Nanobody variants against a LAGLIDADG homing endonuclease domain-containing protein

Target, a homing endonuclease LAGLIDADG domain-containing protein or one domain of it: MEKWKGVIISESLKEPSIINKFHVYKVKVSKNEHDIDKYGNKGRWHLYWVYATKKQIEDLKRCIKQKWYVHFWQKNKIIAVFYGKSFEFLTDKKQTWKSVLKYGISIGIKEEQLDFPIE

Starting nanobody (VHH, 121 residues): EVQLVESGGGVVQPGGSLRLSCAASGFSIKGLRLYWYRQAAGIERELIASINRYGIATYVDSVKGRFTISRDNSENTMYLQMNSLRAEDTGLYYCAAKKKETGYVPSDEYWGQGTLVTVSS

Computed backbone of the complex, before any changes:
């Protein structure tokens, strides 16, 4: 059974506790402060690298916040998961990126953030 | 000694072309997102183009169709081809490389010193 790997930012999830259902193999707190909330507090993102089944990946469509994505990879395949929608594309076939880029931009994500790094 | 070094800046007439290079030493650009910024006098540095590790490029509207960002991982170098130059393109051009852990968060940043481009009639 081929495993999918992915990276989940806990702050992208409506209920971060869902991460407990994944096999986490790496955890990192971002080096830079991100976003100032309405009270002036600065935070850092909490990143979880996970193994996941395709079912677990699809289930995240209900769990991720609006205007966020998470992504998973297997060899040269990427699945990007947004609220209610997911896209599968290939790292080495630029034409397969058109739909995910168009969608991400349409919901207000800057194109430079639609980067989808893999290990 | 880790660094990015820009070259290819100079003086050019309106309508002309320049090709900027940005060579990396002490690290590999292969897995990094690459950027060109420019800074006109008295203005904050602005992003004008970027290209991800897979070769997908993005541009701000003011340069789209005139500028082309590219990367050559085997030469550890990125480029900015600038065509149809205008007076408002005058400024200091910086390259940068950033390691992205996700699309939202860079973990390491590398910056060049800048190369001057002057477009004068």
């Amino acid at each position: 059974m081929e495993k999918w790997k992915g990276v989940i930012i806990s702050e992208s999830l409506k209920e971060p506790s869902i991460i407990n259902k994944f096999h986490v193999y790496k955890v990192k707190v971002s080096k830079n402060e991100h976003d100032i909330d309405k009270y002036g507090n600065k935070g850092r993102w909490h990143l979880y690298w996970v193994y996941a089944t395709k079912k677990q990946i699809e289930d995240l469509k209900r769990c991720i916040k609006q205007k966020w994505y998470v992504h998973f990879w297997q060899k040269n395949k990427i699945i990007a998961v947004f609220y209610g929608k997911s896209f599968e594309f290939l790292t080495d076939k630029k034409q397969t990126w058109k739909s995910v880029l168009k969608y991400g931009i349409s919901i207000g994500i800057k194109e430079e953030q639609l980067d989808f790094p893999i290990e | 000694e880790v660094q990015l070094v820009e070259s290819g800046g100079g003086v050019v007439q309106p309508g002309g072309s320049l090709r900027l290079s940005c060579a990396a030493s002490g690290f590999s650009i292969k897995g990094l997102r690459l950027y060109w910024y420019r800074q006109a006098a008295g203005i904050e540095r602005e992003l004008i183009a970027s290209i991800n590790r897979y070769g997908i490029a993005t541009y701000v509207d003011s340069v789209k169709g005139r500028f082309t960002i590219s990367r050559d991982n085997s030469e550890n170098t990125m480029y900015l081809q600038m065509n149809s130059l205008r007076a408002e393109d005058t400024g200091l051009y910086y390259c940068a490389a950033k390691k992205k852990e996700t699309g939202y968060v860079p973990s390491d940043e590398y910056w060049g010193q800048g190369t001057l481009v002057t477009v004068s009639s």

The site has two main patches. The binder's CDR3 lies across target V7, I9, W45, L47, W49, W68 and Y69, a largely hydrophobic surface bordered by K28 and K31. CDR2 rests on target T91, K94, W97 and the stretch from F116 to I118, while CDR1 reaches the target's acidic E112 and D115. Numbering runs sequentially along each chain, not by an antibody scheme, and every mutation is in the binder. All structures and outcomes are computed, and none is confirmed by experiment.

Trial 1. E101R is expected to weaken the complex with the target. In the starting design, E101 of CDR3 lies against target W49 and forms a salt bridge with target K28. The variant cannot be placed reliably, so its contacts are unknown, though repulsion between arginine and that lysine is a plausible cause. The start remains the running best.

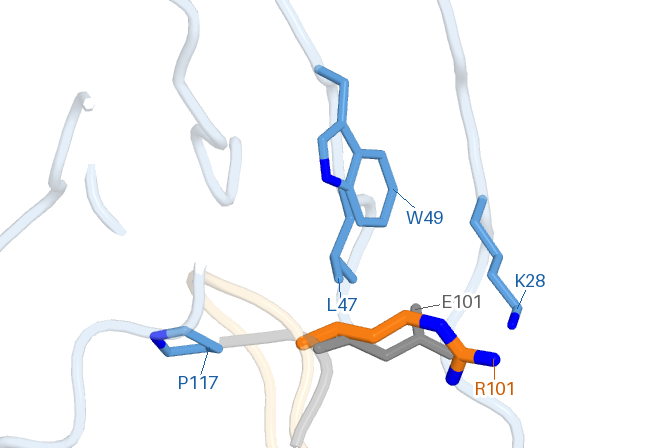
E101R laid onto the earlier pose near target K28, L47 and W49, with the old side chain gray, the new one orange and target residues blue. Dashes in these pictures mark polar contacts in a single prediction; the description keeps to bonds found in a majority of the models.

Trial 2. Following R53Q+P106V, the binder is predicted to bind more strongly. In CDR2, R53 contacts target P117 and hydrogen bonds to the I118 backbone, whereas glutamine only grazes them. Position 106 loses a faint touch on target N32. The benefit may be indirect, since binder K100 gains a salt bridge to target D115 and the G103 backbone gains hydrogen bonds to target Y69 and D115. Both mutations carry forward.

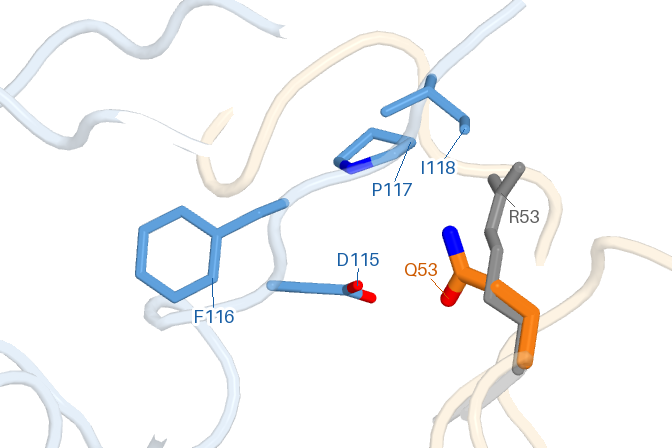
R53Q beside target D115, F116, P117 and I118.

Trial 3. G103R+Y104W: a worse binder, by prediction. Arginine reaches target K67, Y69, I109 and Q113 but gives up glycine's backbone bonds. Y104 nestles among target I9, W45, W68, Y69 and Q113 and bonds to the Y69 backbone, while tryptophan keeps only W45 and Q113. The enlarged pair probably fits this hollow poorly.

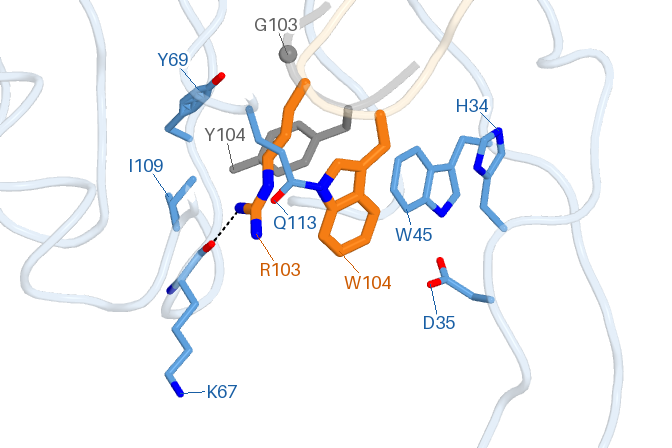
G103R+Y104W with target W45, K67, Y69, I109 and Q113.

Trial 4. The N52T+G103A variant seems, as modelled, to bind less strongly than the running best. Position 52 loses marginal contact with target W97 and D115. Alanine leans on target Y69 but, like arginine, lacks glycine's backbone bonds. New bonds from binder R33 and K100 to the target backbone do not compensate. The loop may need glycine at 103, although neither trial isolates it.

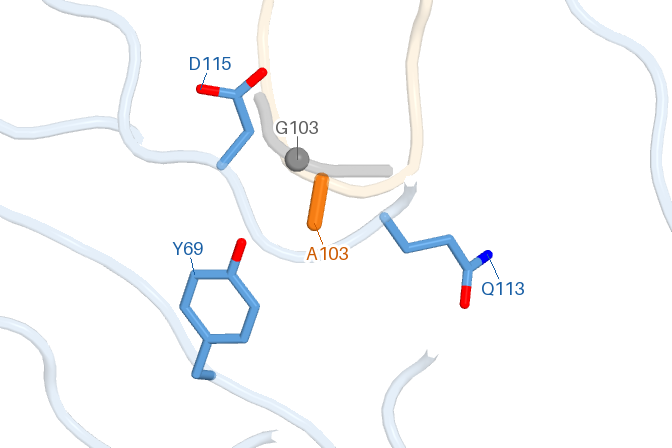
G103A among target Y69, Q113 and D115.

Trial 5. Given T102K+S107Y, the model expects greatly diminished binding. Lysine keeps threonine's contacts with target V7 and I9 and adds Y69 and V70. Tyrosine lies against target K28 and K31 but loses the S107 backbone bond to K31. The binder's K100 salt bridge and G103 backbone bonds also disappear, suggesting that the larger side chains unseat CDR3.

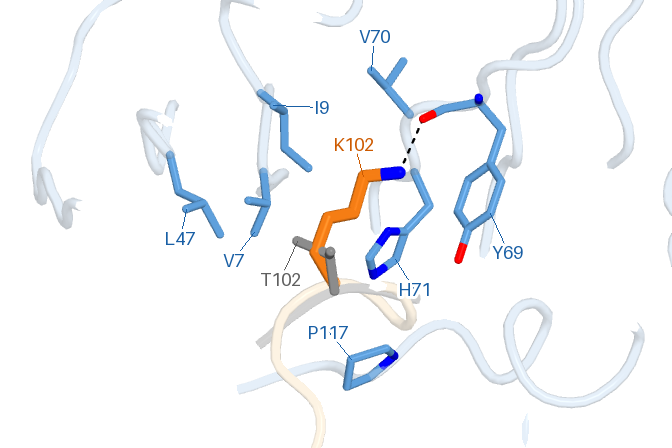
T102K near target V7, I9, Y69 and V70.

Trial 6. Were the binder to take on T102M, predicted binding would be about the same. Methionine keeps target I9 but not V7. Binder V106 gains a backbone bond to target N32, while Y104 and V105 shed some packing. These shifts may cancel, and threonine stays.

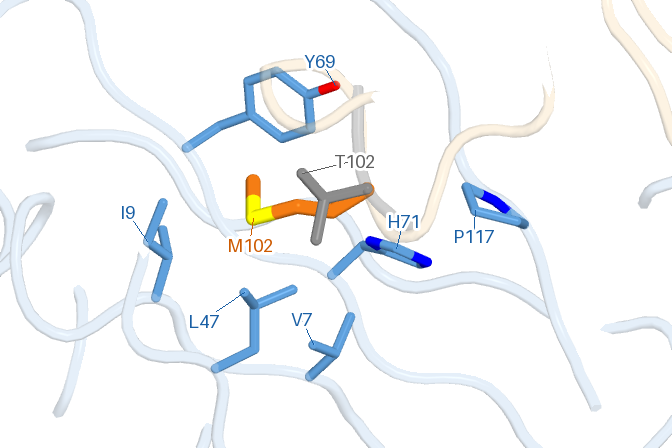
T102M near target V7, I9, L47 and Y69.

Trial 7. V106H+S107Y is expected to weaken the complex severely. In the running best, V106 has no stable partner and the S107 backbone bonds to target K31. The variant yields no dependable structure, so contacts cannot explain the drop. S107Y is shared with trial 5, which makes it a suspect.

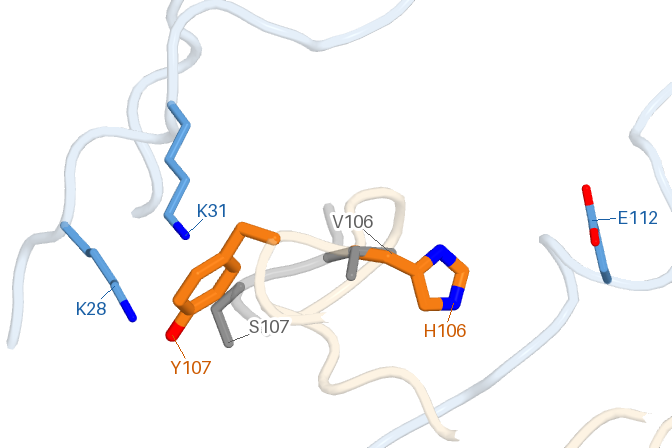
V106H+S107Y laid onto the earlier pose, with target K28, K31 and E112.

Trial 8. Following Y104T, the binder is modelled to bind more weakly. Threonine retains only target Q113, losing I9, W45, W68 and Y69 along with the bond to the Y69 backbone. Neighbouring G103 and V105 lose contacts too. This single mutation suggests that the hollow needs a ring to reach its aromatic walls.

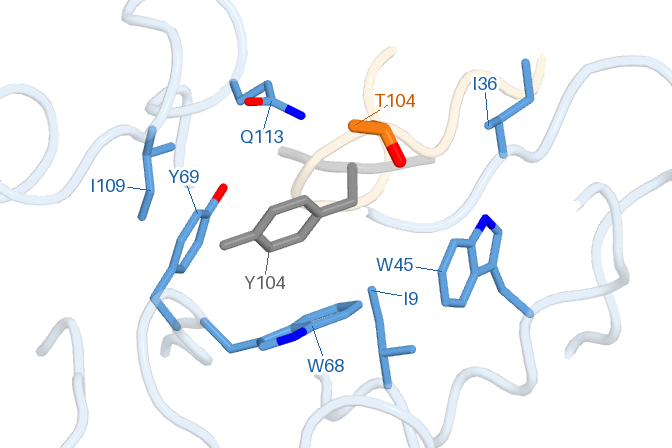
Y104T among target I9, W45, W68, Y69 and Q113.

Trial 9. E101M: no real change in computed binding. Methionine covers target L47 and W49 as glutamate does but cannot form the salt bridge to K28. That bridge appears dispensable when a flexible, neutral chain supplies the packing. Glutamate stays.

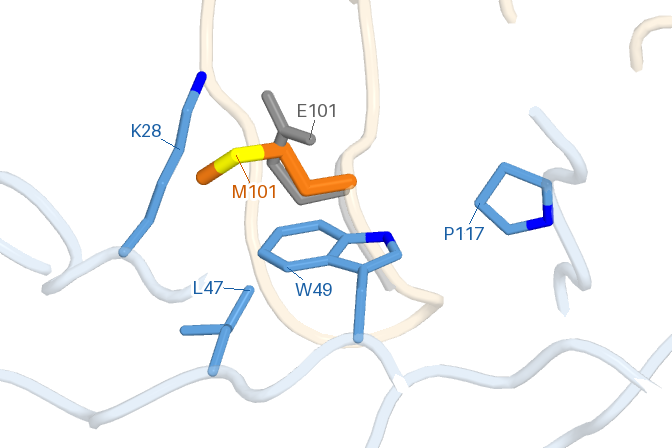
E101M beside target K28, L47 and W49.

Trial 10. The R33S variant seems, in the prediction, to bind more strongly than the running best. In CDR1, arginine touches target E112 and forms a salt bridge with D115, whereas serine simply hydrogen bonds to D115. Binder N52 now packs against D115 and bonds to its backbone, and K100 reaches target P117, though G103 loses its D115 bond. The smaller residue may let its neighbours settle closer. R33S carries forward.

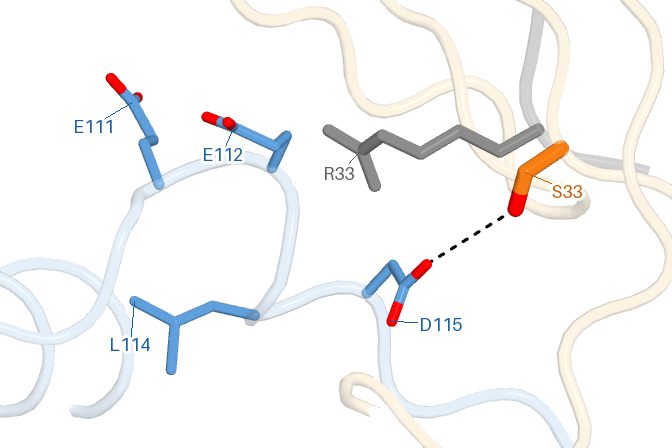
R33S with target E111, E112, L114 and D115.

Trial 11. Given K100L+V105H, the model expects essentially unaltered binding. Leucine touches target D115 without lysine's salt bridge or P117 contact. Histidine keeps valine's contacts with target S30 and L47 but not W45. New hydrogen bonds from binder Y54, G103 and Y104 may offset the losses. Neither mutation is kept.

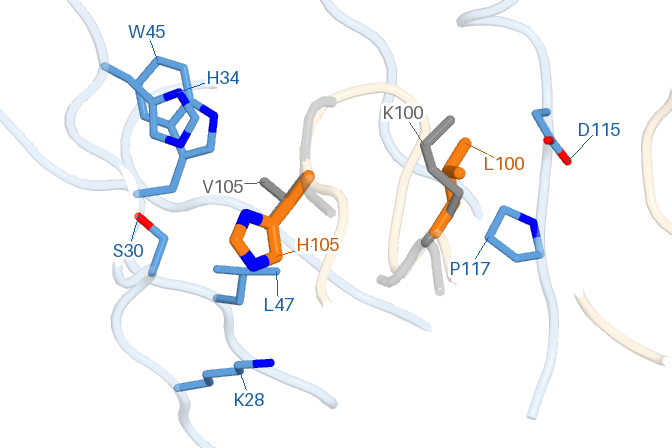
K100L+V105H with target S30, W45, L47, D115 and P117.

Trial 12. Were the binder to take on S33Y+Y54F, the predicted result would be weaker binding. Tyrosine at 33 rests on target D115 and P117 without serine's hydrogen bond, and binder N52 loses its hold on D115. Phenylalanine at 54 keeps target T91, W97 and I118 but loses I78 and the bond to the F116 backbone. Either bulk at 33 or the missing hydroxyl at 54 could be responsible.

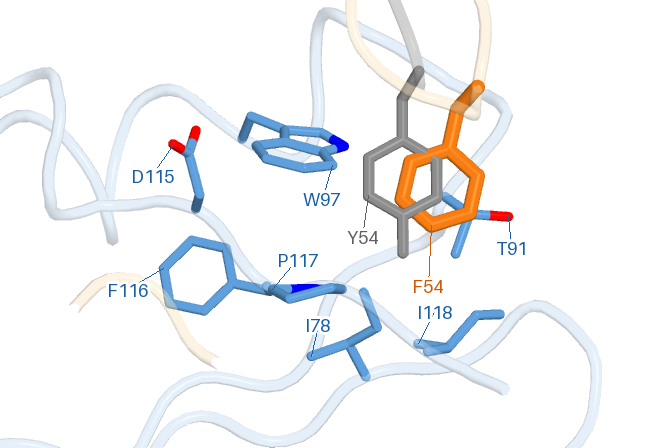
Y54F among target I78, T91, W97, F116 and I118.

Trial 13. Q53R+Y104F is expected to leave the complex about as stable. Arginine turns a glancing contact into a bond to the target I118 backbone. Phenylalanine loses target W45 and the Y69 backbone bond but keeps the other packing and adds I109. The ring at 104 thus seems to matter more than its hydroxyl. The running best stands.

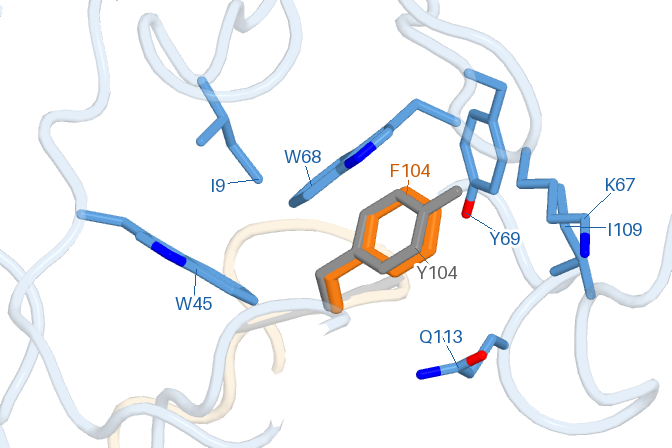
Y104F among target I9, W45, W68, Y69 and I109.

Trial 14. Following N52D+E101Y, the binder is predicted to bind far more weakly. Aspartate stays against target D115 without asparagine's bond to its backbone, bringing like charges together. Tyrosine covers target K28, L47 and W49 without glutamate's salt bridge, and binder G103 loses its bond to target Y69. Since E101M tolerates losing that bridge, repulsion at 52 or bulk at 101 is the likelier cause.

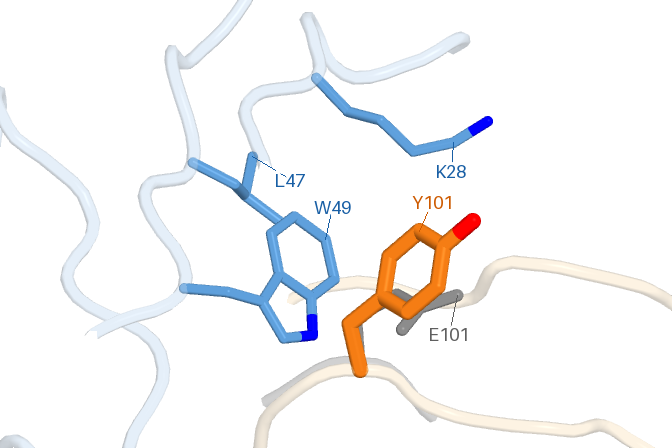
E101Y beside target K28, L47 and W49.

Trial 15. I56G+S107W: a much worse binder, as computed. I56 in CDR2 sits on target K94 and W97, while glycine scarcely reaches K94. Tryptophan keeps the backbone bond to target K31 and adds packing on K28, S30 and K31. The lost CDR2 packing could explain the fall, but an aromatic residue at 107 again accompanies a large loss.

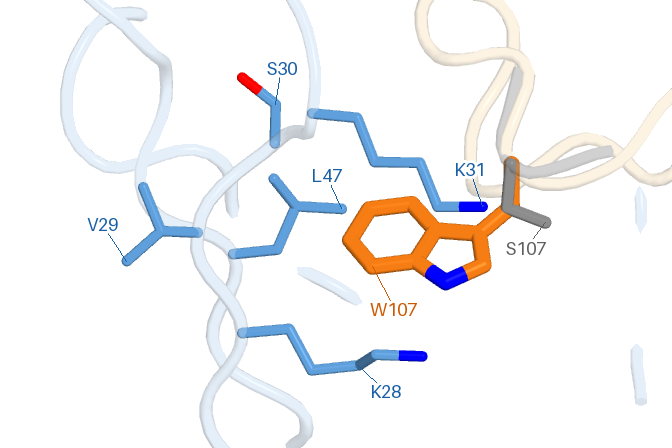
S107W against target K28, V29, S30 and K31.

Trial 16. The T102V+V106I variant seems, as modelled, to bind about as strongly as the running best. Valine, close to threonine in shape, keeps target V7 and I9 and adds Y69 and H71. Position 106 goes from no stable contact to brushing target N32. Both conservative changes appear tolerated, and neither is kept.

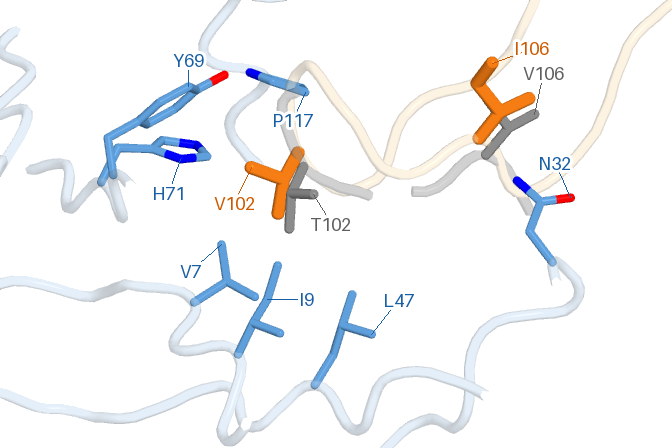
T102V+V106I with target V7, I9, N32, Y69 and H71.

Trial 17. Given I56Y+V105Y, the model expects improved binding. Y56 preserves isoleucine's packing on target K94 and W97 and adds bonds to the T91 and K94 backbones. Y105 preserves valine's contacts with target S30, W45 and L47, adds H34 and bonds to the K31 backbone. Binder N52 releases target D115, while Q53 and G103 gain hydrogen bonds. Added polar anchoring with intact packing probably explains the gain, though the tyrosines' shares are unresolved. Both carry forward.

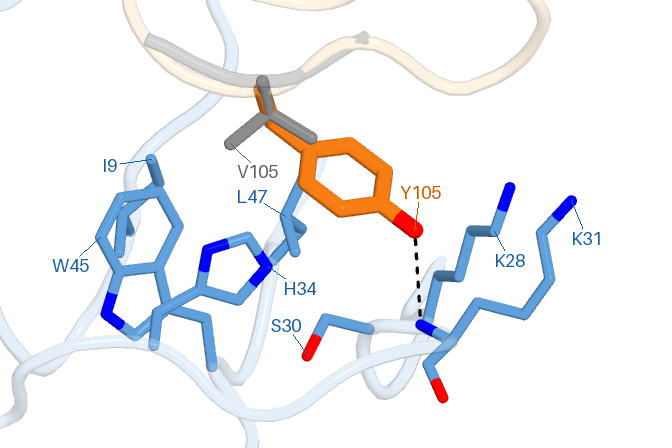
V105Y among target S30, K31, H34, W45 and L47.

Trial 18. Were the binder to take on Q53M+Y104F, predicted binding would hardly change. Methionine trades glutamine's bond to the target I118 backbone for packing on P117 and I118. Phenylalanine keeps target W45, W68 and Y69, exchanges Q113 for I109 and drops the Y69 backbone bond. The hydroxyl again looks optional, and the running best stands.

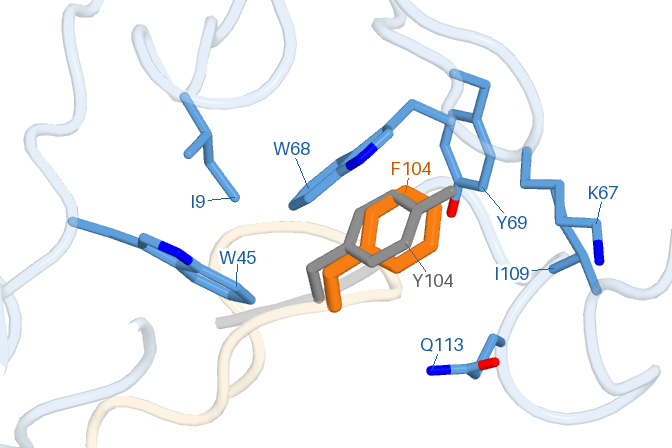
Y104F with target W45, W68, Y69, I109 and Q113.

The overall best is the trial 17 design, which carries R33S+R53Q+I56Y+V105Y+P106V. It has a confidently modelled interface and is predicted to bind far better than the start.

Final sequence: EVQLVESGGGVVQPGGSLRLSCAASGFSIKGLSLYWYRQAAGIERELIASINQYGYATYVDSVKGRFTISRDNSENTMYLQMNSLRAEDTGLYYCAAKKKETGYYVSDEYWGQGTLVTVSS

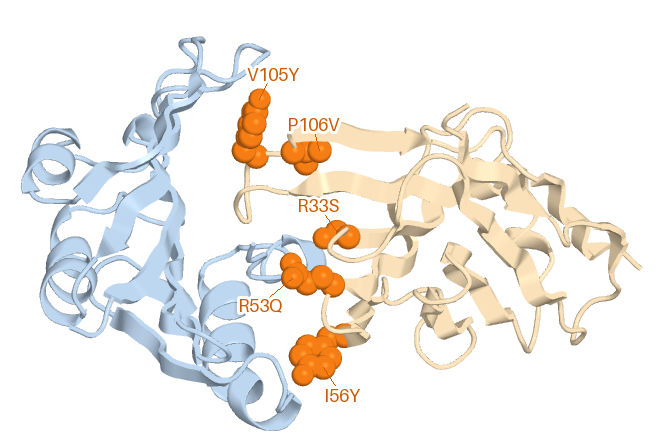
The whole final complex, with the target pale blue, the binder pale orange and side chains that differ from the start as orange spheres.

The predictions favor a binder that sets aromatic rings on both patches and hydrogen bonds to the target's backbone. In CDR3, that means tyrosine or phenylalanine at 104 against target W68 and Y69, tyrosine at 105 against target H34, W45 and L47, and probably glycine at 103. Threonine, valine or methionine serves at 102 over target I9, as does glutamate or methionine at 101 over target W49. In CDR2, the predictions favor tyrosines at 54 and 56 around target T91, K94 and W97. In CDR1, a small hydrogen-bonding serine at 33 suits target D115 better than arginine. Position 53 appears permissive, and 106 makes little contact.

The predictions disfavor arginine at 101, beside target K28, and a small residue such as threonine at 104. Less certainly, because the evidence comes from paired mutations, they also argue against aromatic bulk at 33, 101 or 107, an acid at 52 beside target D115, removing the hydroxyl at 54 or the side chain at 56, lysine at 102 and tryptophan at 104.